Scientist: The target is a flavodoxin-like domain-containing protein from Levilactobacillus.

Target sequence: MFMQPVAVVYFSQTGVTANAATEIQRVLGGPLVELHRQPAYPENYSELVQIADKERAAHLLPTLMPLTTTLSDVTTIFLGFPTWWSQPPLIINQFFATTDLRGKTIVPFTTSVSSLIDESMGTLRSLAKKAGATLTPGLTANSREDTQNFIRQYQ

Starting minibinder: QDERRVEALKKRLEKFKKAIKEAIEVKDPDEKARRLEAVFAAIQAFLKARKLTKEEEAAVKEKLPLSVI

Predicted starting complex, target first:
Amino acid sequence: MFMQPVAVVYFSQTGVTANAATEIQRVLGGPLVELHRQPAYPENYSELVQIADKERAAHLLPTLMPLTTTLSDVTTIFLGFPTWWSQPPLIINQFFATTDLRGKTIVPFTTSVSSLIDESMGTLRSLAKKAGATLTPGLTANSREDTQNFIRQYQ
Amino acid sequence: QDERRVEALKKRLEKFKKAIKEAIEVKDPDEKARRLEAVFAAIQAFLKARKLTKEEEAAVKEKLPLSVI
């Protein structure tokens, strides 16, 4: 019993990151919480890229819908996201900015074809420090094997 | 040599981008997810086998800025 209670919090546009988050939650238990942008990103790829790029370039934090589940009883959050321009999408920045994470441990994981979680760690370190949270080493969720090996230490 | 290799990489990435655009337009959520996971797995396998140079890494980030969605 290394860390309890645990939640998995994630952003996913098309379900790929959601699948990784669901796998982690299936093993570790606890709440599974999706972050939703208001309004939702468009489903069309070119429109999505255009909006996300403008957001990134201007560092405009998107509006995060209120969470449907409280995290107040949770000590450890597995925080999942796809990598966009080698970084977390700005909805992740907004999550840190609008959620009380003081004293919580953040375990980041990303899904990506070409980027590692390492590329996001500088940003995440800064966000966690501001929020009063502790950031652990993260996971690049490239395979079920890598994911299972990583989360074993939390079982 | 390096320039030809990078251009060949960019052409392959454009084909992958087209596959992403097509998969994301699928209306059935389960089929969309399956197709996108298959495309991302193919991209990942392709890039892993290639052992990218720094120039090639930059090309991948330029062509596939949303490498997973």
């Amino acid at each position: 019993m290394f860390m309890q209670p645990v939640a998995v919090v994630y952003f996913s546009q098309t379900g790929v990151t959601a699948n990784a988050a669901t796998e982690i939650q299936r093993v570790l238990g606890g709440p599974l919480v999706e972050l939703h942008r208001q309004p939702a990103y468009p489903e069309n790829y070119s429109e999505l890229v255009q909006i996300a790029d403008k957001e990134r370039a201007a560092h405009l934090l998107p509006t995060l819908m209120p969470l449907t589940t409280t995290l107040s009883d949770v000590t450890t959050i597995f925080l999942g996201f796809p990598t966009w321009w080698s970084q977390p999408p700005l909805i992740i920045n907004q999550f840190f900015a609008t959620t009380d994470l003081r004293g919580k441990t953040i375990v980041p994981f990303t899904t990506s074809v070409s980027s590692l979680i390492d590329e996001s760690m500088g940003t995440l370190r800064s966000l966690a420090k501001k929020a009063g949270a502790t950031l652990t080493p993260g996971l690049t969720a490239n395979s079920r094997e890598d994911t299972q090996n990583f989360i074993r230490q939390y079982q | 040599q390096d320039e030809r290799r990078v251009e060949a990489l960019k052409k392959r990435l454009e084909k992958f981008k087209k596959a992403i655009k097509e998969a994301i337009e699928v209306k059935d959520p389960d089929e969309k997810a399956r197709r996108l996971e298959a495309v991302f797995a193919a991209i990942q396998a392709f890039l892993k086998a290639r052992k990218l140079t720094k120039e090639e890494e930059a090309a991948v980030k330029e062509k596939l800025p949303l490498s997973v969605i």

Colleague: All structures and outcomes here are a model's predictions, not laboratory measurements.

Scientist: The first trial is P65L+V68S. Binder Pro65 rests on target Trp85, sharing a backbone hydrogen bond, while Val68 touches Val16, Pro82, Thr111 and Ser112. What happens?

Colleague: The modelled interface deteriorates sharply, and the binder cannot be placed reliably. Losing proline's rigidity or valine's bulk could unsettle this C-terminal loop, but the two effects can't be separated.

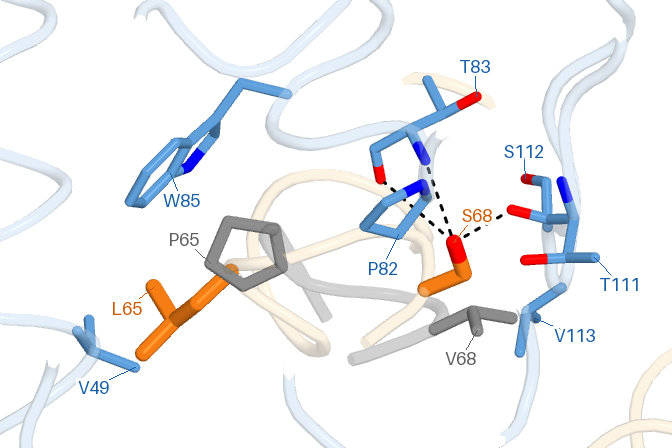
P65L+V68S near target Trp85, Pro82 and Thr111, with old side chains gray, new ones orange and target residues blue. The close-ups each come from a single predicted structure, whose polar contacts are dashed; a bond that most other predictions lack is treated as absent in the text.

Scientist: What about L66I? In the same loop, Leu66 nestles against target Leu48, Val49, Trp84 and Trp85.

Colleague: It scores below the starting design, which remains the incumbent. Isoleucine keeps those partners and adds a backbone hydrogen bond to target Tyr45, though binder Glu25 loses its bond to Asn44. Perhaps branching close to the backbone fits this hydrophobic patch less well.

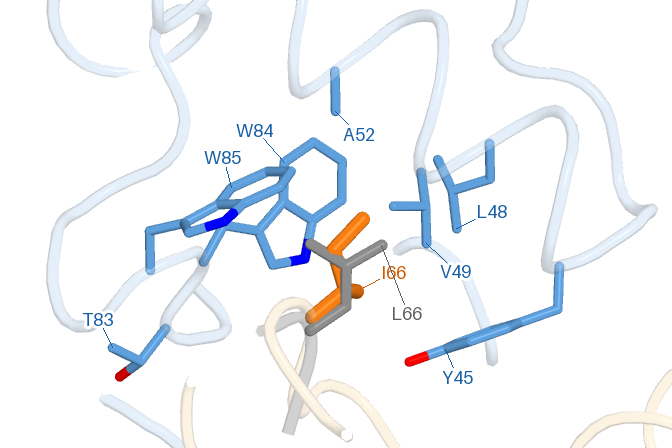
L66I beside target Leu48, Val49, Trp84 and Trp85.

Scientist: In helix 1, Ile24 lies against target Thr14, Glu43 and Tyr45. How does I24D fare?

Colleague: It is predicted to be deleterious. Aspartate hydrogen-bonds to the backbone of target Tyr45 and Ser46, but the binder shifts, and its Lys17 and Lys21 leave Tyr45. The new polar bonds apparently don't repay the disturbed packing.

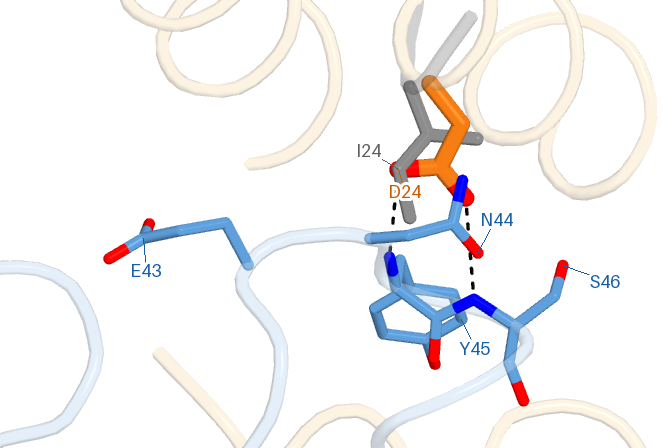
I24D near target Asn44, Tyr45 and Ser46, with the old binder superimposed on the new pose.

Scientist: Next is L36Q+I69L. Leu36, in helix 2, touches target Thr14. The terminal Ile69 touches Gln13, Thr14 and Tyr45, with a backbone bond to Gln13.

Colleague: This is less likely to bind, by the model. Gln36 hydrogen-bonds to Thr14's backbone, but Leu69 trades its old partners for Val16. Binder Lys32 and Glu37 also lose polar links to the target. The rearrangement may be the cost, and either edit could cause it.

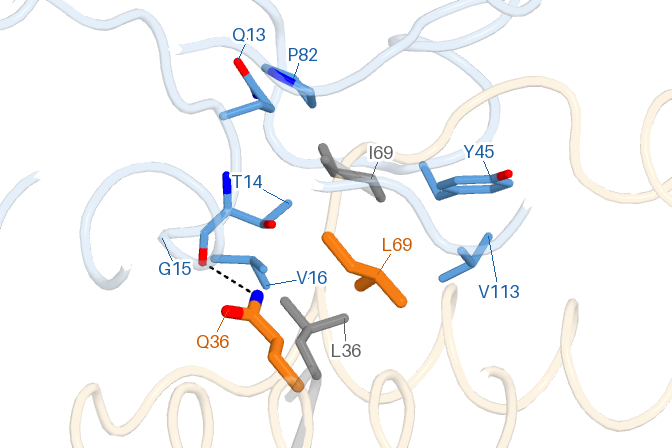
L36Q+I69L around target Gln13, Thr14, Val16 and Tyr45.

Scientist: And I24L+K32Q? Ile24 sits against target Thr14, Glu43 and Tyr45, and Lys32, in helix 2, forms a salt bridge with Glu43.

Colleague: The pair is far inferior by the score, with no trustworthy pose to inspect. Altered packing at 24, the missing charge at 32, or both might be responsible.

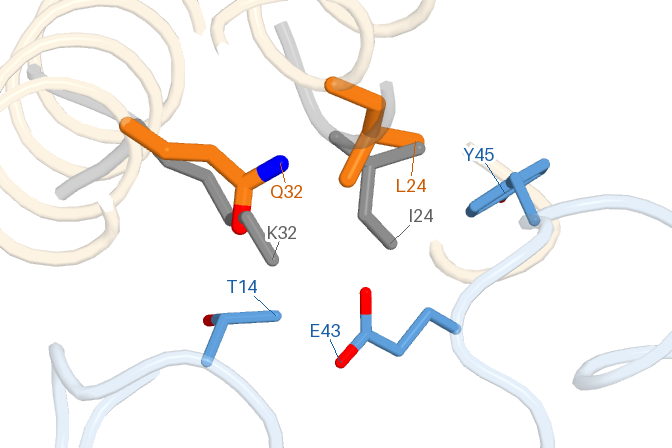
I24L+K32Q near target Thr14, Glu43 and Tyr45, with the variant superimposed on the earlier pose.

Scientist: What of I43L+S67W? Ile43 in helix 2 and Ser67 in the loop both touch target Val113, and Ser67 hydrogen-bonds to Ser112.

Colleague: It scores far below the incumbent, and the model finds no convincing placement. Tryptophan may be too bulky for this serine-rich target loop, although I43L could contribute.

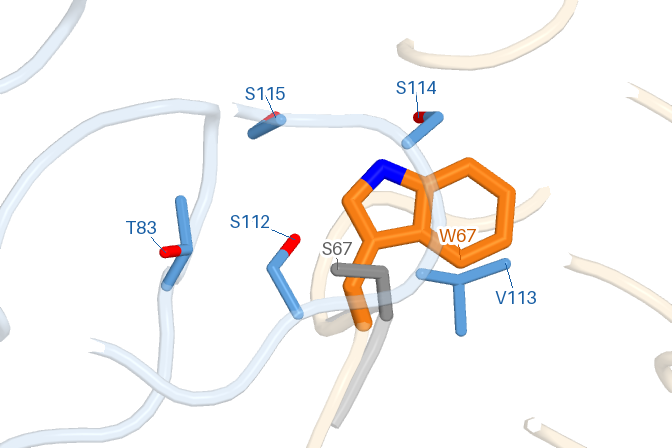
S67W beside target Thr83 and Ser112 through Ser115.

Scientist: Now Q44R+E57L. Gln44, in helix 2, touches and hydrogen-bonds to target Asn142. Glu57, in helix 3, has no stable target contact.

Colleague: The modelled interface improves, making this the incumbent. Arg44 reaches the backbone of target Ser112 and lies against Val113 and Asn142, although binder Ser67 loses its bond to Ser112. Arginine's reach is a plausible explanation, but Leu57, still out of contact, could help indirectly.

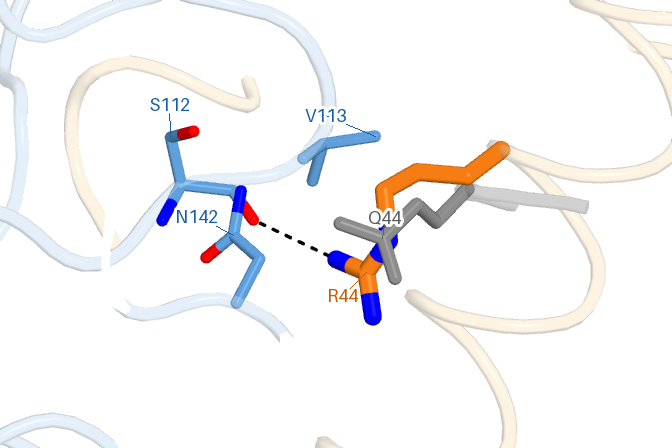
Q44R with target Ser112, Val113 and Asn142.

Scientist: Val39, in helix 2, has no lasting contact with the target. What does V39I do?

Colleague: It is predicted to be beneficial and is carried forward. Ile39 makes no steady contact either, so the interface offers no explanation. Better packing within the binder is one guess.

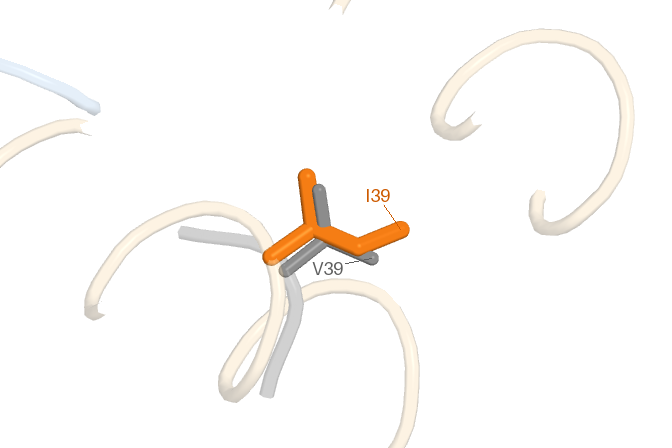
V39I, with no target residue near enough to draw.

Scientist: Then comes E25R+S67D. Glu25, in helix 1, hydrogen-bonds to target Asn44. Ser67 now touches Trp85 and shares a backbone bond with Trp84.

Colleague: The pair is superior by the score and becomes the incumbent. Arg25 has no steady partner. Asp67 bonds backbone to backbone with target Thr83, and hydrogen-bonds to the backbone of Val113, Ser114 and Ser115 and to both serine hydroxyls. A loop offering backbone NH groups and hydroxyls is a natural home for a carboxylate, so I suspect Asp67, though it isn't tested alone.

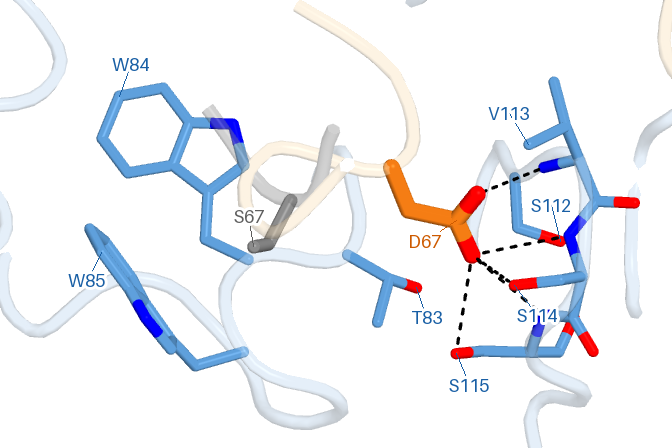
S67D among target Thr83, Trp84, Val113, Ser114 and Ser115.

Scientist: How about V68T? Val68 contacts target Val16, Pro82, Thr111 and Ser112, and its backbone bonds to Trp84.

Colleague: This design is more likely to bind, by the model, and takes over. Thr68 gives up Val16 and Pro82 but keeps the rest, adding hydrogen bonds to Thr111's side chain and backbone. Threonine probably works by supplying a hydroxyl while retaining valine's branched shape. Serine, in the earlier pair with P65L, lacks that branch.

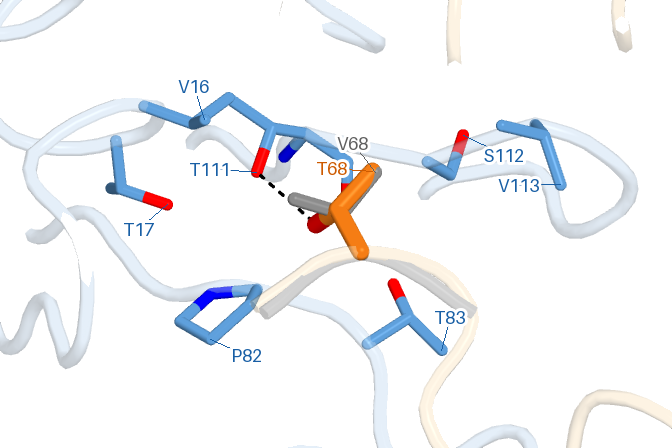
V68T near target Val16, Pro82, Thr111 and Ser112.

Scientist: In helix 2, Pro29 grazes target Thr14 and Ala33 rests on Gly15. What about P29K+A33V?

Colleague: The pair is predicted to be neutral, so the incumbent stays. Lys29 finds no regular partner, Val33 still meets Gly15, and binder Lys32 slips off Thr14. This edge seems tolerant, with little to gain.

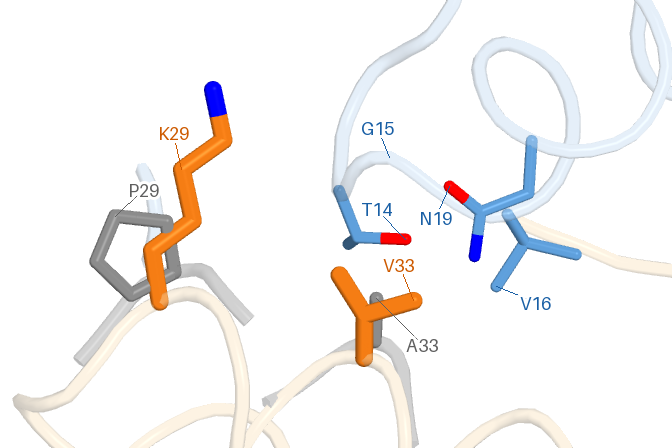
P29K+A33V near target Thr14, Gly15 and Val16.

Scientist: And I43V, where the binder's isoleucine leans on target Val113?

Colleague: It scores level with the incumbent and isn't kept. Valine still reaches Val113, so the extra carbon appears dispensable. Elsewhere, binder Leu47 meets target Ser114 and Asp67 loses a bond to Ser115.

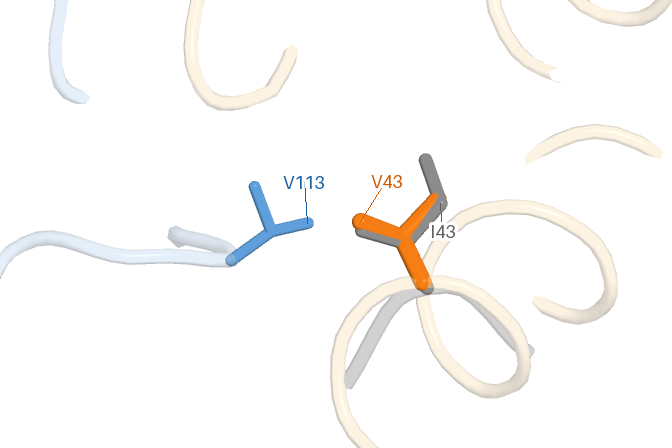
I43V beside target Val113.

Scientist: What does A33L do to the spot where Ala33 meets target Gly15?

Colleague: The modelled interface is essentially unchanged in quality, and alanine stays. Leu33 reaches Val16 as well, but binder Glu37 loses Val16 and Lys32 loses Thr14. The added bulk may simply trade one contact for another.

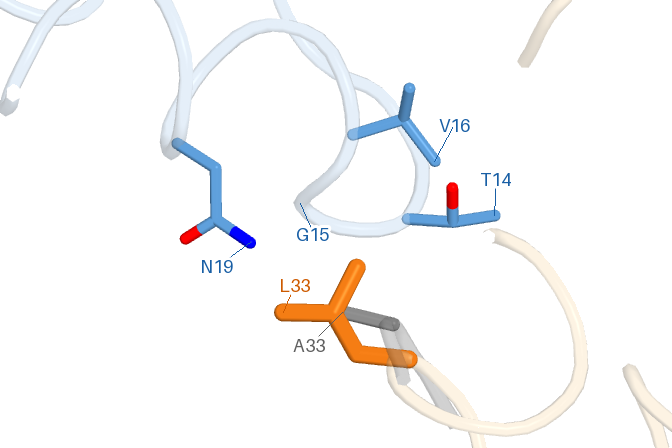
A33L near target Thr14, Gly15 and Val16.

Scientist: Next, R44N. Arg44 lies against target Val113 and Asn142, hydrogen-bonding to Asn142 and to Ser112's backbone.

Colleague: That is inferior by the score. The binder's new asparagine only brushes those residues, and the hydrogen bonds disappear. This suggests the position needs length, since a short polar side chain can't span the gap.

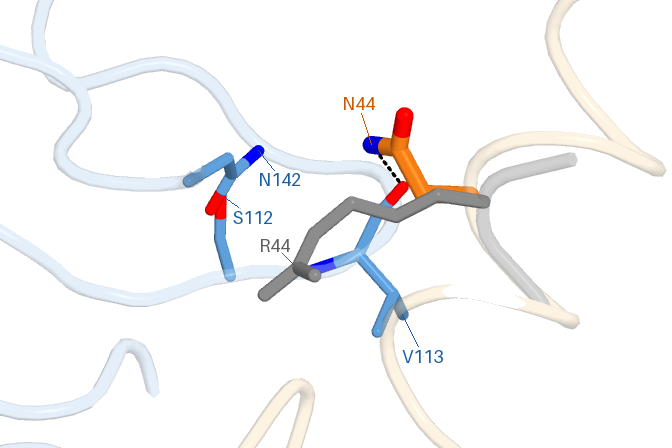
R44N with target Ser112, Val113 and Asn142.

Scientist: What about F40Y+D67E? Phe40, in helix 2, covers target Val16 and Val113. Asp67 hydrogen-bonds with Thr83 and with Val113 through Ser115.

Colleague: The combination scores above the incumbent and replaces it. Tyr40 covers the same valines. Glu67 preserves the hydrogen-bond network and also presses against Ser115, while binder Ile69 gains target Leu48. A longer acid might let the loop settle more comfortably, but neither edit can be credited alone.

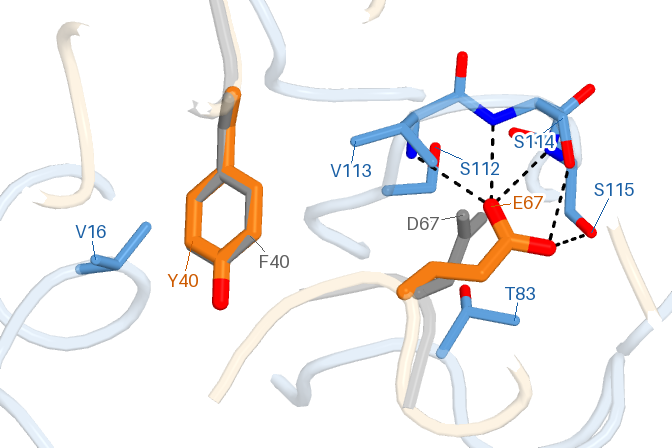
F40Y+D67E around target Val16 and Ser112 through Ser115.

Scientist: Consider R25K+I69A. Arg25 has no steady target partner. Ile69 touches target Thr14, Tyr45 and Leu48, with backbone bonds to Gln13 and Thr14.

Colleague: The predicted effect is neutral, and the incumbent holds. Lys25 is likewise out of contact. Ala69 loses Tyr45 and Leu48 yet keeps backbone bonds to Gln13 and Thr14, hinting that the main chain matters most here.

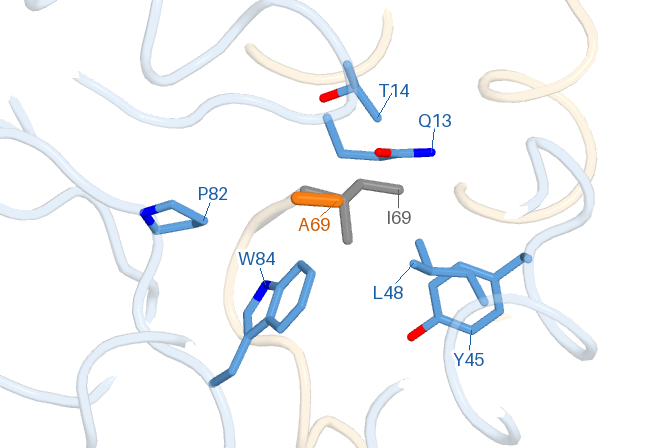
I69A near target Gln13, Thr14, Tyr45 and Leu48.

Scientist: And I69L by itself, replacing that same isoleucine against target Thr14, Tyr45 and Leu48?

Colleague: It is about as likely to bind, by the model, so isoleucine remains. Leucine keeps those partners and backbone bonds to Gln13 and Thr14. That casts suspicion on L36Q in the earlier pair, though the surrounding design has since changed.

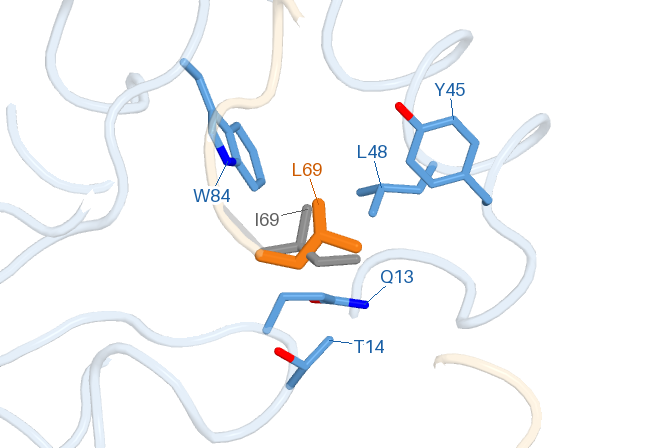
I69L near target Gln13, Thr14, Tyr45 and Leu48.

Scientist: How does V60F+L66Q fare? Val60, in helix 3, only skims target Ser114, and Leu66 sits among Leu48, Val49, Trp84 and Trp85.

Colleague: The modelled interface deteriorates markedly. Phe60 makes no lasting contact. Gln66 touches Tyr45, Val49 and Trp85 but loses Leu48 and Trp84, and binder Lys61 loses its bond to target Ser86. A polar amide probably suits this greasy patch poorly, though Phe60 may share the blame.

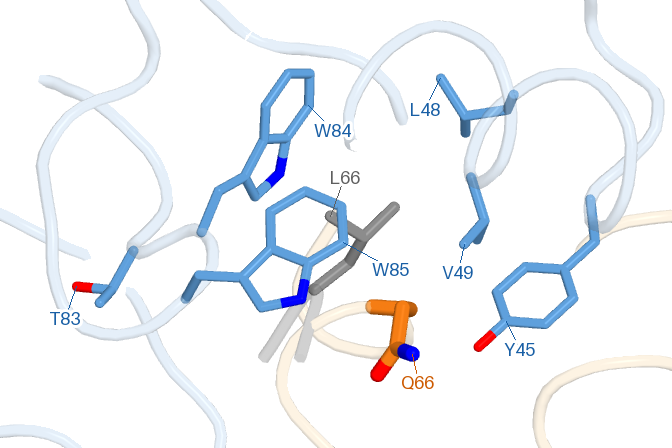
L66Q among target Tyr45, Leu48, Val49, Trp84 and Trp85.

Scientist: Leu64, in the binder's loop, makes only glancing contact with target Val113. What about L64K?

Colleague: It is predicted to be strongly deleterious. Lys64 lies against target Trp85, while binder Lys61 loses its bonds to Ser86 and Ser115, and Ile24 leaves Thr14. Leucine may brace the loop against the binder's own helices, a job lysine would do badly.

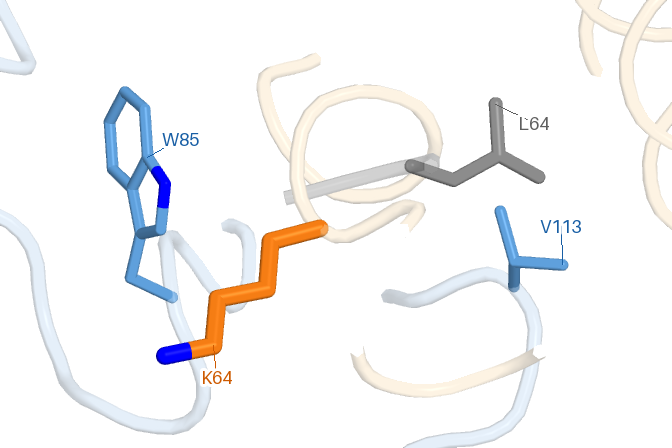
L64K near target Trp85 and Val113.

Scientist: Which design comes out best overall?

Colleague: The one carrying E25R+V39I+F40Y+Q44R+E57L+S67E+V68T. It scores far above the start, and the model is confident in its interface.

Final sequence: QDERRVEALKKRLEKFKKAIKEAIRVKDPDEKARRLEAIYAAIRAFLKARKLTKEELAAVKEKLPLETI

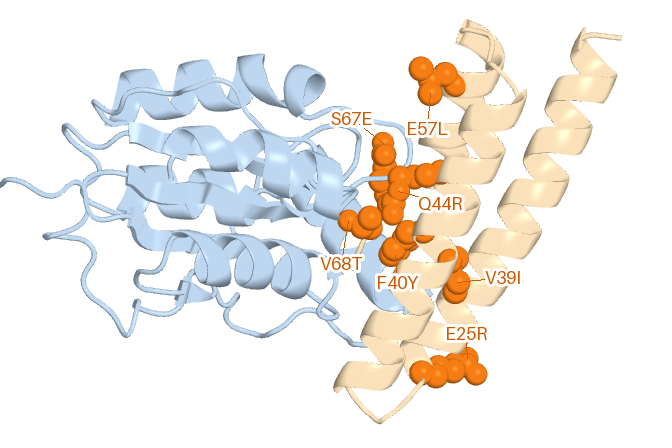
The final complex, with the target pale blue, the binder pale orange and side chains that differ from the start as orange spheres.

Scientist: So what does this target want from a binder?

Colleague: The predictions favor a C-terminal loop that matches each patch's chemistry. That means leucine at 66 against target Leu48, Val49, Trp84 and Trp85, an acid at 67 facing Val113 through Ser115, and threonine at 68 bonding to Thr111. Binder Pro65 and Ile69 supply backbone bonds, and the side chain at 69 can vary.

Around that loop, the best design uses Ile24 against target Tyr45, an aromatic ring at 40 over Val16 and Val113, a long arginine at 44 reaching Ser112 and Asn142, and Lys61 linking to Ser86, Ser115 and Glu119. Binder positions 33 and 43 tolerate modest changes in hydrophobic size.

The predictions argue against aspartate at 24, a short side chain at 44, lysine at 64 and even isoleucine at 66. Glutamine at 66 and tryptophan at 67 also look risky, though both appear only in paired edits. Finally, binder Ile39 and Leu64 influence the predictions while making little or no target contact, so residues behind the interface deserve care too.